A minibinder against the Holliday junction resolvase RusA

Target, the prophage-encoded endonuclease RusA from Allisonella: MKLIYEGKLPSLNELVDKGRTNRYVGARFKKRLTNKLAWIFKAQAKGKRYQEHVNIAIHCYEGSYRRDDDNVLSGACKVILDSLQVAGIIKNDSPRYVHLKPERFQSEDKSYYTVVEIEEADE

Starting minibinder, 67 residues: MSEFEKLMEAQYEVMLDLMEEKGMSVARALNISVDKLEEMGPTDSQMWALVEVAEAAIEEYEERKAQ

The two are predicted to dock like this:
């Protein structure tokens, strides 16, 4: 199954910076973003839910070179895995249920988007 | 008509307009639609009920495009 978010996700540093302004602001920001992505993914999922072990590819397309890969991927993984659980698409993000494959790419048109591909795993 | 019912009708029409008239991808139309809905201050429960409206708009768009 393929799910797409067309927008710029916060990096790990940007998520942390929101918490440093005010911890209630940071917590609300992350919760609101998680719920937003959960809504967007659920609308695309067509009722599909995974009960068993899955492979999840998270392909982050960046519109510039200004953000480091580790911060981009860590920020995206944190929000997306939570969003998939809130949406009910996956039950749990522990290694027994999820094999995670994050990767950063440069977009051809300077846009920011993330592609999430979910497939059942044999083992 | 209740405010929630007006929100549901507005979302359906906005989604179709963005995809058909503006030529946006499904993913981009969803992102814009969510931002507009959040501005109206729906409860979390109302946001989840609106998922079905978004699904219906996407299905209608994909059916029209396949013709």
């Amino acid at each position: 199954m393929k799910l797409i978010y067309e927008g710029k996700l916060p990096s790990l540093n940007e998520l942390v910076d929101k918490g440093r302004t005010n911890r209630y602001v940071g917590a609300r920001f992350k919760k609101r973003l998680t719920n937003k992505l959960a809504w967007i993914f659920k609308a695309q999922a067509k009722g599909k839910r995974y009960q068993e072990h899955v492979n999840i590819a998270i392909h982050c397309y960046e519109g510039s070179y200004r953000r480091d890969d580790d911060n981009v991927l860590s920020g995206a993984c944190k929000v997306i895995l939570d969003s998939l659980q809130v949406a009910g698409i996956i039950k749990n993000d522990s290694p027994r249920y999820v094999h995670l494959k994050p990767e950063r790419f440069q977009s051809e048109d300077k846009s920011y988007y993330t592609v999430v591909e979910i497939e059942e795993a044999d083992e | 008509m209740s405010e929630f019912e007006k929100l549901m009708e507005a979302q359906y029409e906005v989604m179709l307009d963005l995809m058909e008239e503006k030529g946006m991808s499904v993913a981009r139309a969803l992102n814009i639609s969510v931002d507009k809905l959040e501005e109206m201050g729906p409860t979390d429960s109302q946001m989840w009920a609106l998922v079905e409206v978004a699904e219906a708009a996407i299905e209608e768009y994909e059916e029209r495009k396949a013709q």

The site combined a target helix bearing W39, I40 and A43 with a strand running from I4 to E6. The target's basic residues R32, K36, K42 and K46 bordered the hydrophobic part. Helix 2 of the starting binder touched both the strand and the helix, while helix 3 lay mainly along the helix. The structures here were modeled, and every effect on binding is a prediction drawn from them, not a measurement. Each variant was made from, and compared with, the best design up to that point, called the reference.

The predicted effect of N31D on binding, judged against the starting design, was a reduction. Binder N31 had rested against target Y5 and hydrogen-bonded to K36 and the backbone of E6. Aspartate formed a salt bridge with target K36 but let go of the strand. Its carboxylate cannot donate a hydrogen bond as an amide can, which probably cost more than the charge pair returned. The swap was dropped.

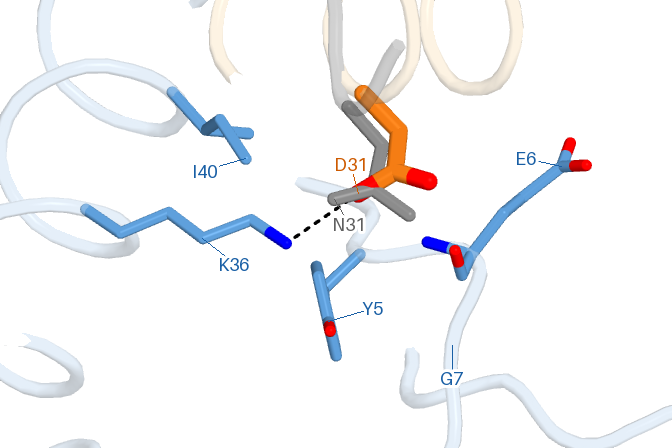
N31D near target Y5, E6 and K36, with the old side chain in gray, the new one in orange and target residues in blue. Each close-up shows one of several predicted models, with close polar atoms joined by dashes; only those that persist from model to model count as bonds in the text.

As for Q11W+A27H+R28Y+N31K, this binder was predicted to hold the target far more loosely. Binder H27 gained a hydrogen bond to target Q44, and Y28 stayed against target E6. However, binder W11 lost touch with target W39, binder K31 made none of the asparagine's hydrogen bonds, and binder S25 no longer bonded to target E6. The damage could not be assigned to any one swap, and none was kept.

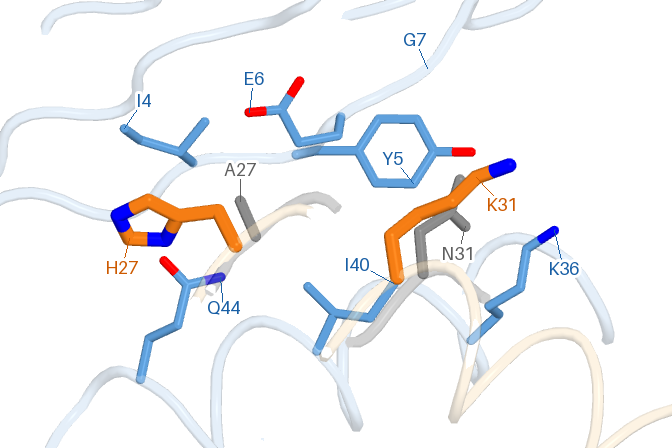
N31K and A27H beside target I4, Y5, E6, K36 and Q44.

From the modeling, it seemed that the L50R variant bound the target much less strongly than the reference. L50, on binder helix 3, had only grazed target W39, yet with arginine there the binder could not be placed reliably. So slight a contact does not explain the result. The leucine may have supported the binder's own packing, where a charge would fit poorly, and it was retained.

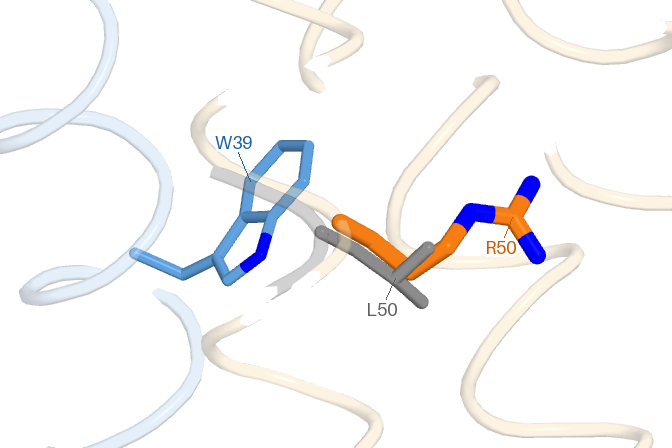
L50R next to target W39.

R28T in the binder was expected to lower affinity for the target. On helix 2, arginine had lain against target E6, and threonine hydrogen-bonded to it instead. Helix 3 picked up contacts, but binder L30 lost target W39 and I40, and binder N31 lost its bond to target K36. Those losses along helix 2 may have outweighed the gains. The reference stood.

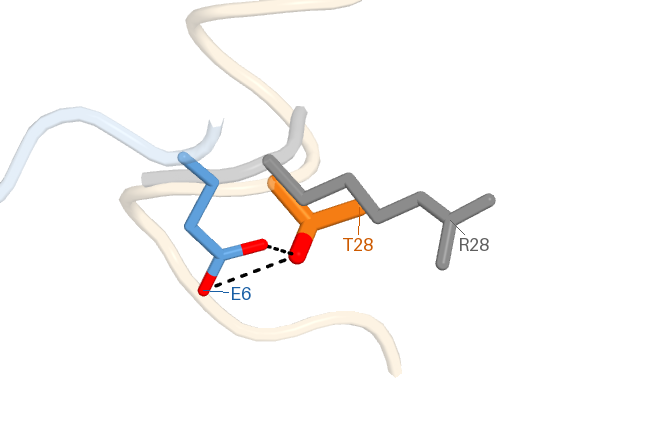
R28T beside target E6.

Carrying A27K+L37I+E38D+L50M, the modeled complex appeared far less stable than the reference. Binder A27 had fitted against target I4 and E6, L37 had touched target W39, and E38 had paired with target R32. No dependable arrangement emerged to show what became of these contacts. Crowding at the strand and the shorter reach of aspartate were both possible causes, and the set was discarded.

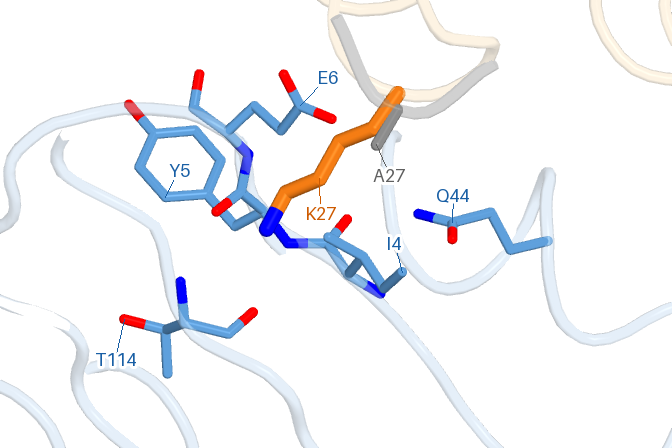
A27K near target I4, Y5, E6 and Q44, with the variant laid onto the earlier design's pose.

Judged against the reference, the computed effect of N31M+S33W+W48Q+E55W on binding was a large reduction. The swaps removed the amide of binder N31 and the ring of binder W48, which had spread over target A38, W39, K42 and V86. They also added bulk at binder position 33, which had no lasting target contact, and at 55, beside target A43. The binding geometry was too uncertain to single out a cause, and nothing was carried forward.

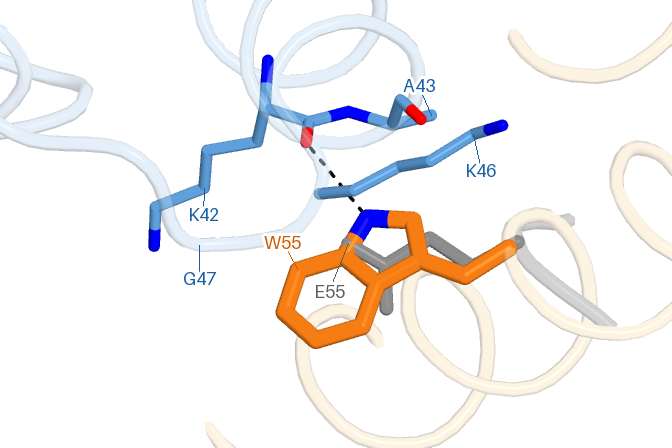
E55W beside target K42, A43 and K46.

With R28K, the binder was predicted to hold the target about as tightly as the reference did. Lysine only brushed target E6, where arginine had made fuller contact. Keeping a long, positive side chain near that glutamate was apparently enough, something threonine had not offered. The reference was unchanged.

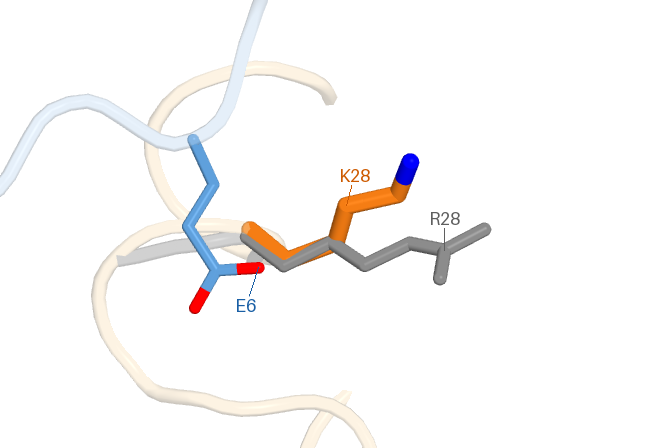
R28K next to target E6.

The A27K variant seemed, by prediction, to bind the target far less strongly than the reference. The alanine's methyl group had sat against target I4 and E6, and with lysine no convincing complex formed, suggesting little room between binder helix 2 and the strand. This swap alone could have accounted for the poor result of the earlier set containing it, though that did not clear its companions. It was rejected.

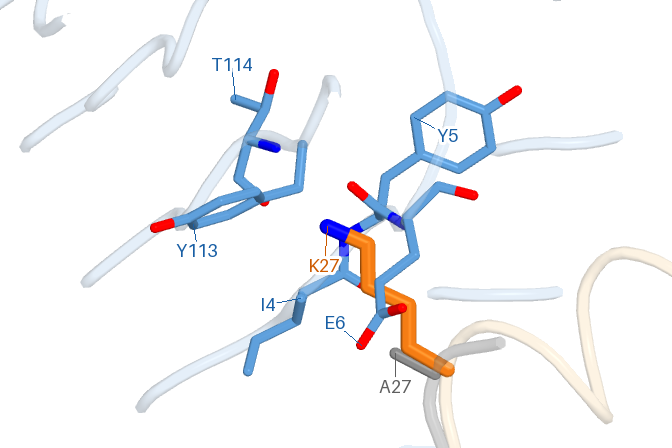
A27K overlaid on the earlier design's pose, near target I4, E6, Y113 and T114.

A27I was expected to lower the binder's affinity for the target sharply. Isoleucine, like lysine, left the binder without a well-defined position. Since it carries no charge, size was the likelier shared problem: the space beside target I4 and E6 appeared to suit a very small residue. Alanine stayed.

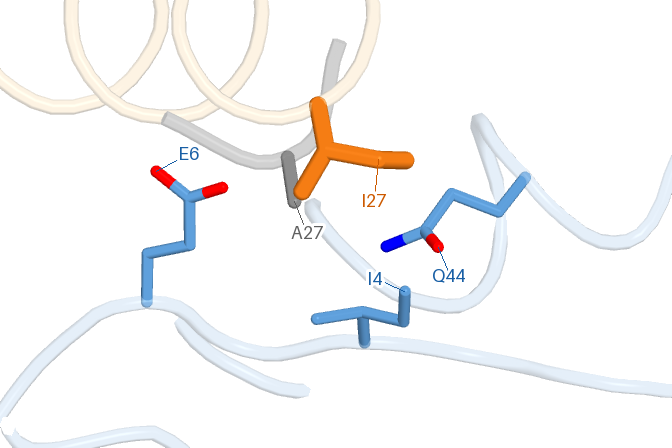
A27I beside target I4, E6 and Q44.

Carrying V34F, the complex appeared far more stable than the reference in the prediction. On binder helix 2, valine had touched target K36, W39 and I40, whereas phenylalanine concentrated on W39. Binder E38 also came against that tryptophan, while binder L30 and L37 left it and M47 lost its backbone hydrogen bond to it. A broad aromatic contact with the indole was plausibly worth more than the contacts it displaced. This variant became the reference.

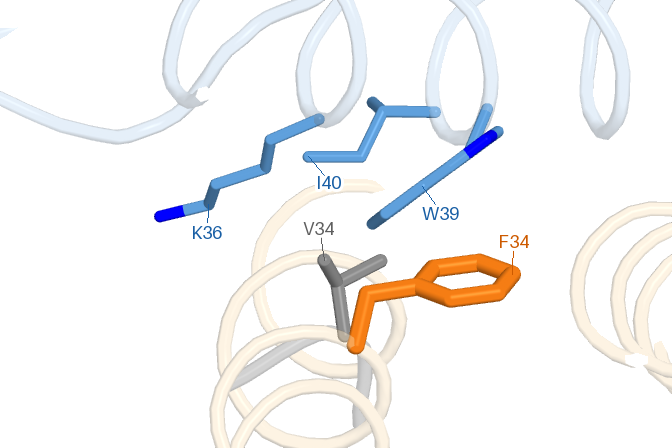
V34F among target K36, W39 and I40.

The predicted effect of E55Q on binding, judged against the new reference, was neutral. In that reference, E55 on binder helix 3 formed a salt bridge with target K42 and leaned on target A43. Glutamine kept only the A43 contact, so the charge pair probably contributed little, as is common where water competes for both partners. The swap was not adopted.

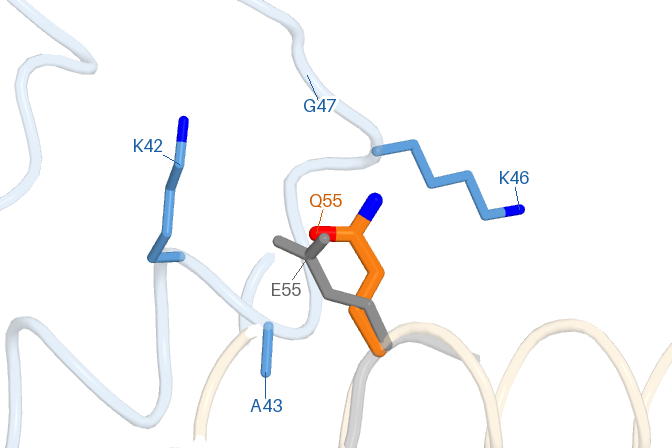
E55Q near target K42, A43 and K46.

As for R28K on the F34 binder, it was computed to bind much like the reference. Lysine lay against target E6 just as arginine had, again suggesting that the two basic residues were interchangeable here. The reference remained V34F alone.

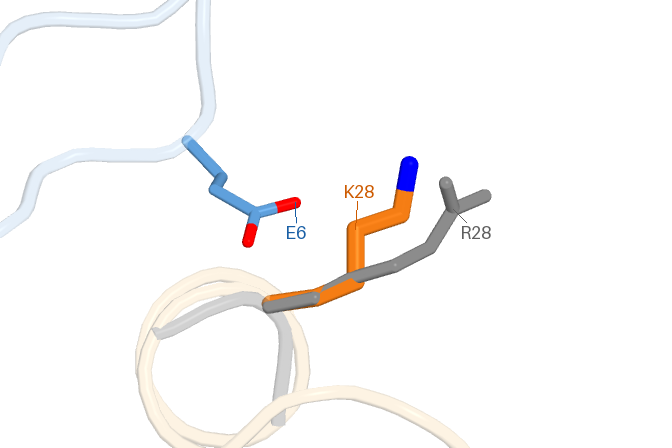
R28K alongside target E6.

It seemed from the models that the A10L+R28K+E38M+D44E variant bound the target more strongly than the reference. Binder M38 gave up the glutamate's salt bridge with target R32 but lay along R32, K36 and W39, where a flexible nonpolar chain can meet both the indole and the hydrocarbon stems of the basic residues. On binder helix 3, D44 had made no lasting contact, while the longer E44 reached a salt bridge with target K31 and a hydrogen bond with target N35. Binder K28 stayed on target E6, and position 10 on helix 1 remained off the interface. The contacts pointed to E38M and D44E, but neither was tested alone. All four swaps passed into the reference.

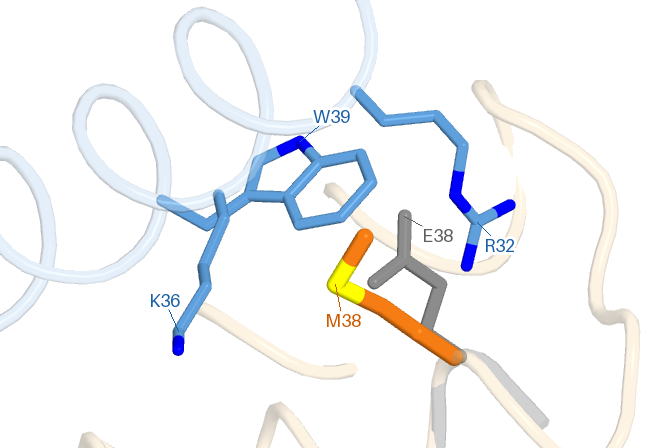
E38M among target R32, K36 and W39.

N31D in this binder was expected to lower affinity for the target greatly. The asparagine had still linked target Y5, the E6 backbone and K36, and with aspartate no trustworthy placement was found. The swap had now fared poorly in two backgrounds, supporting the inference that the strand needed a hydrogen-bond donor here. It was dropped.

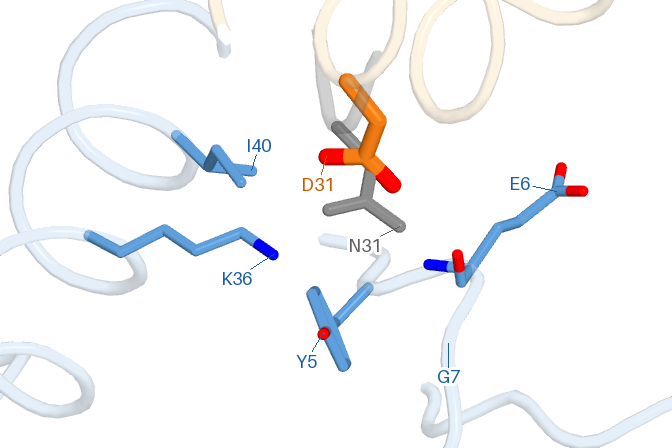
N31D superposed on the earlier design's pose, near target Y5, E6 and K36.

Carrying V26I, the modeled complex appeared about as stable as the reference. Both valine and isoleucine at this helix 2 position only skimmed target Q44, so the extra carbon presumably found little to engage or disturb. Valine was retained.

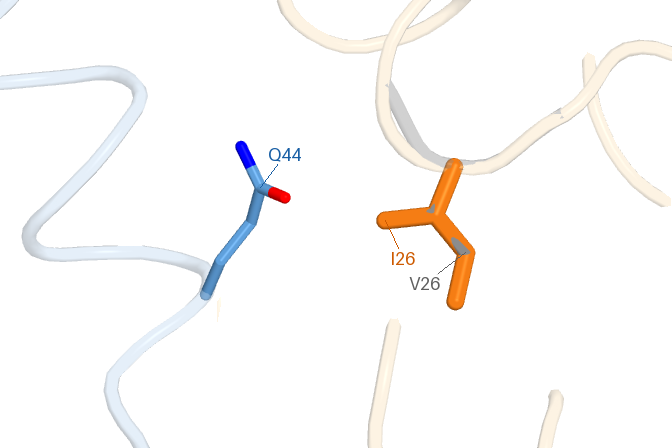
V26I next to target Q44.

The effect of K28A+D35T+E44L+E55R on predicted binding was a steep reduction from the reference. The swaps removed the binder's acidic partners for target K36, K31 and K42, along with the lysine beside target E6, and the resulting complex was ill-defined. Losing the charge at binder position 55 had been tolerated before, but adding a positive one while stripping other acids may have mismatched this basic surface. The set was not kept.

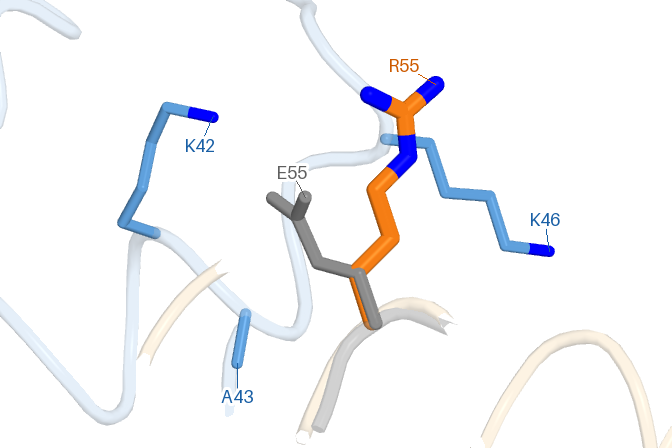
E55R near target K42, A43 and K46, with the variant placed on the earlier design's pose.

With F34W+E44G+M47Q+V51L, the binder was predicted to hold the target far more loosely. Binder F34, M47 and V51 had all pressed on target W39, and E44 had reached target K31 and N35. No new contacts could be read with confidence. Larger or more polar neighbors may have spoiled the fit around target W39, and glycine may have loosened binder helix 3, but these causes were not separated. The reference stood.

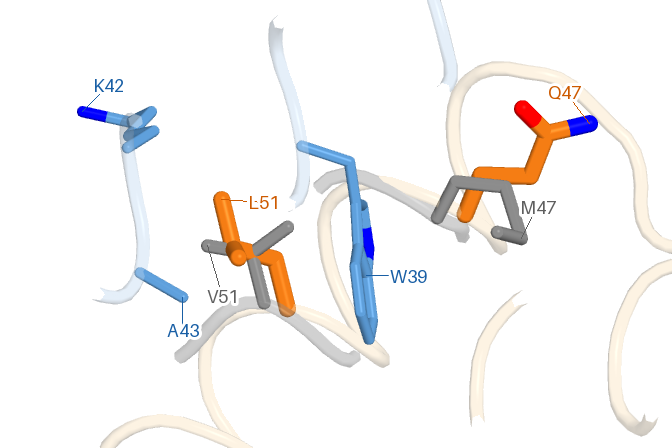
V51L and M47Q beside target W39, K42 and A43.

The N31K+W48Y+E55K+E62D variant seemed, as modeled, to bind much less strongly than the reference. Lysines replaced the binder's partners for target K36 and K42, inviting repulsion. The ring over target A38, W39, K42 and A87 shrank, and the acid paired with target K46 became shorter. With no reliable structure for the complex, any of these could have mattered, and all were discarded.

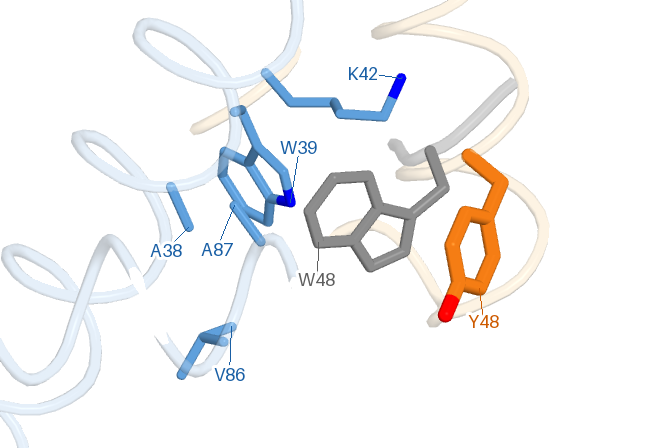
W48Y overlaid on the earlier design's pose, among target A38, W39, K42, V86 and A87.

A27R+L30M+N31E+V51I in the binder was expected to cut affinity for the target severely. Binder L30 had rested on target I40, A43 and Q44, and V51 on target W39, K42 and A43, but where their replacements sat was unresolved. Enlarging binder position 27 and making 31 acidic both echoed harmful single swaps, so L30M and V51I could not be judged separately. None was adopted.

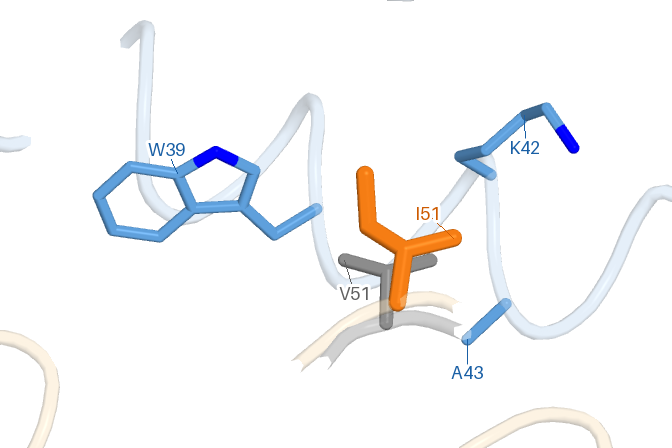
V51I superposed on the earlier design's pose, beside target W39, K42 and A43.

The best design overall was A10L+R28K+V34F+E38M+D44E, which had a confidently modeled interface and was predicted to bind far better than the start.

Final sequence: MSEFEKLMELQYEVMLDLMEEKGMSVAKALNISFDKLMEMGPTESQMWALVEVAEAAIEEYEERKAQ

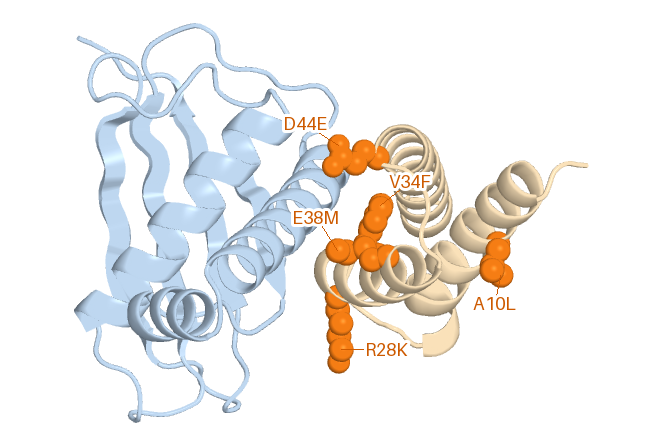
The whole final complex, with the target in pale blue, the binder in pale orange and the side chains that differ from the start as orange spheres.

The predictions favored a binder that enclosed target W39 in nonpolar side chains. Phenylalanine at binder position 34 gave the clearest gain, with M38, M47, W48 and V51 completing the enclosure and L30 covering target I40 and A43. At the target strand they favored a small alanine at binder position 27, an asparagine at 31 to hydrogen-bond with the backbone, and either arginine or lysine at 28. Around the rim, binder D35, E44 and E62 met target K36, K31 and K46, although their individual worth was untested and the charge on binder E55 appeared dispensable.

The predictions disfavored bulk at binder position 27, aspartate at 31, threonine at 28 and arginine in place of L50. On the weaker evidence of combined swaps, they also argued against placing positive residues opposite the target's lysines or reshaping several neighbors of target W39 at once.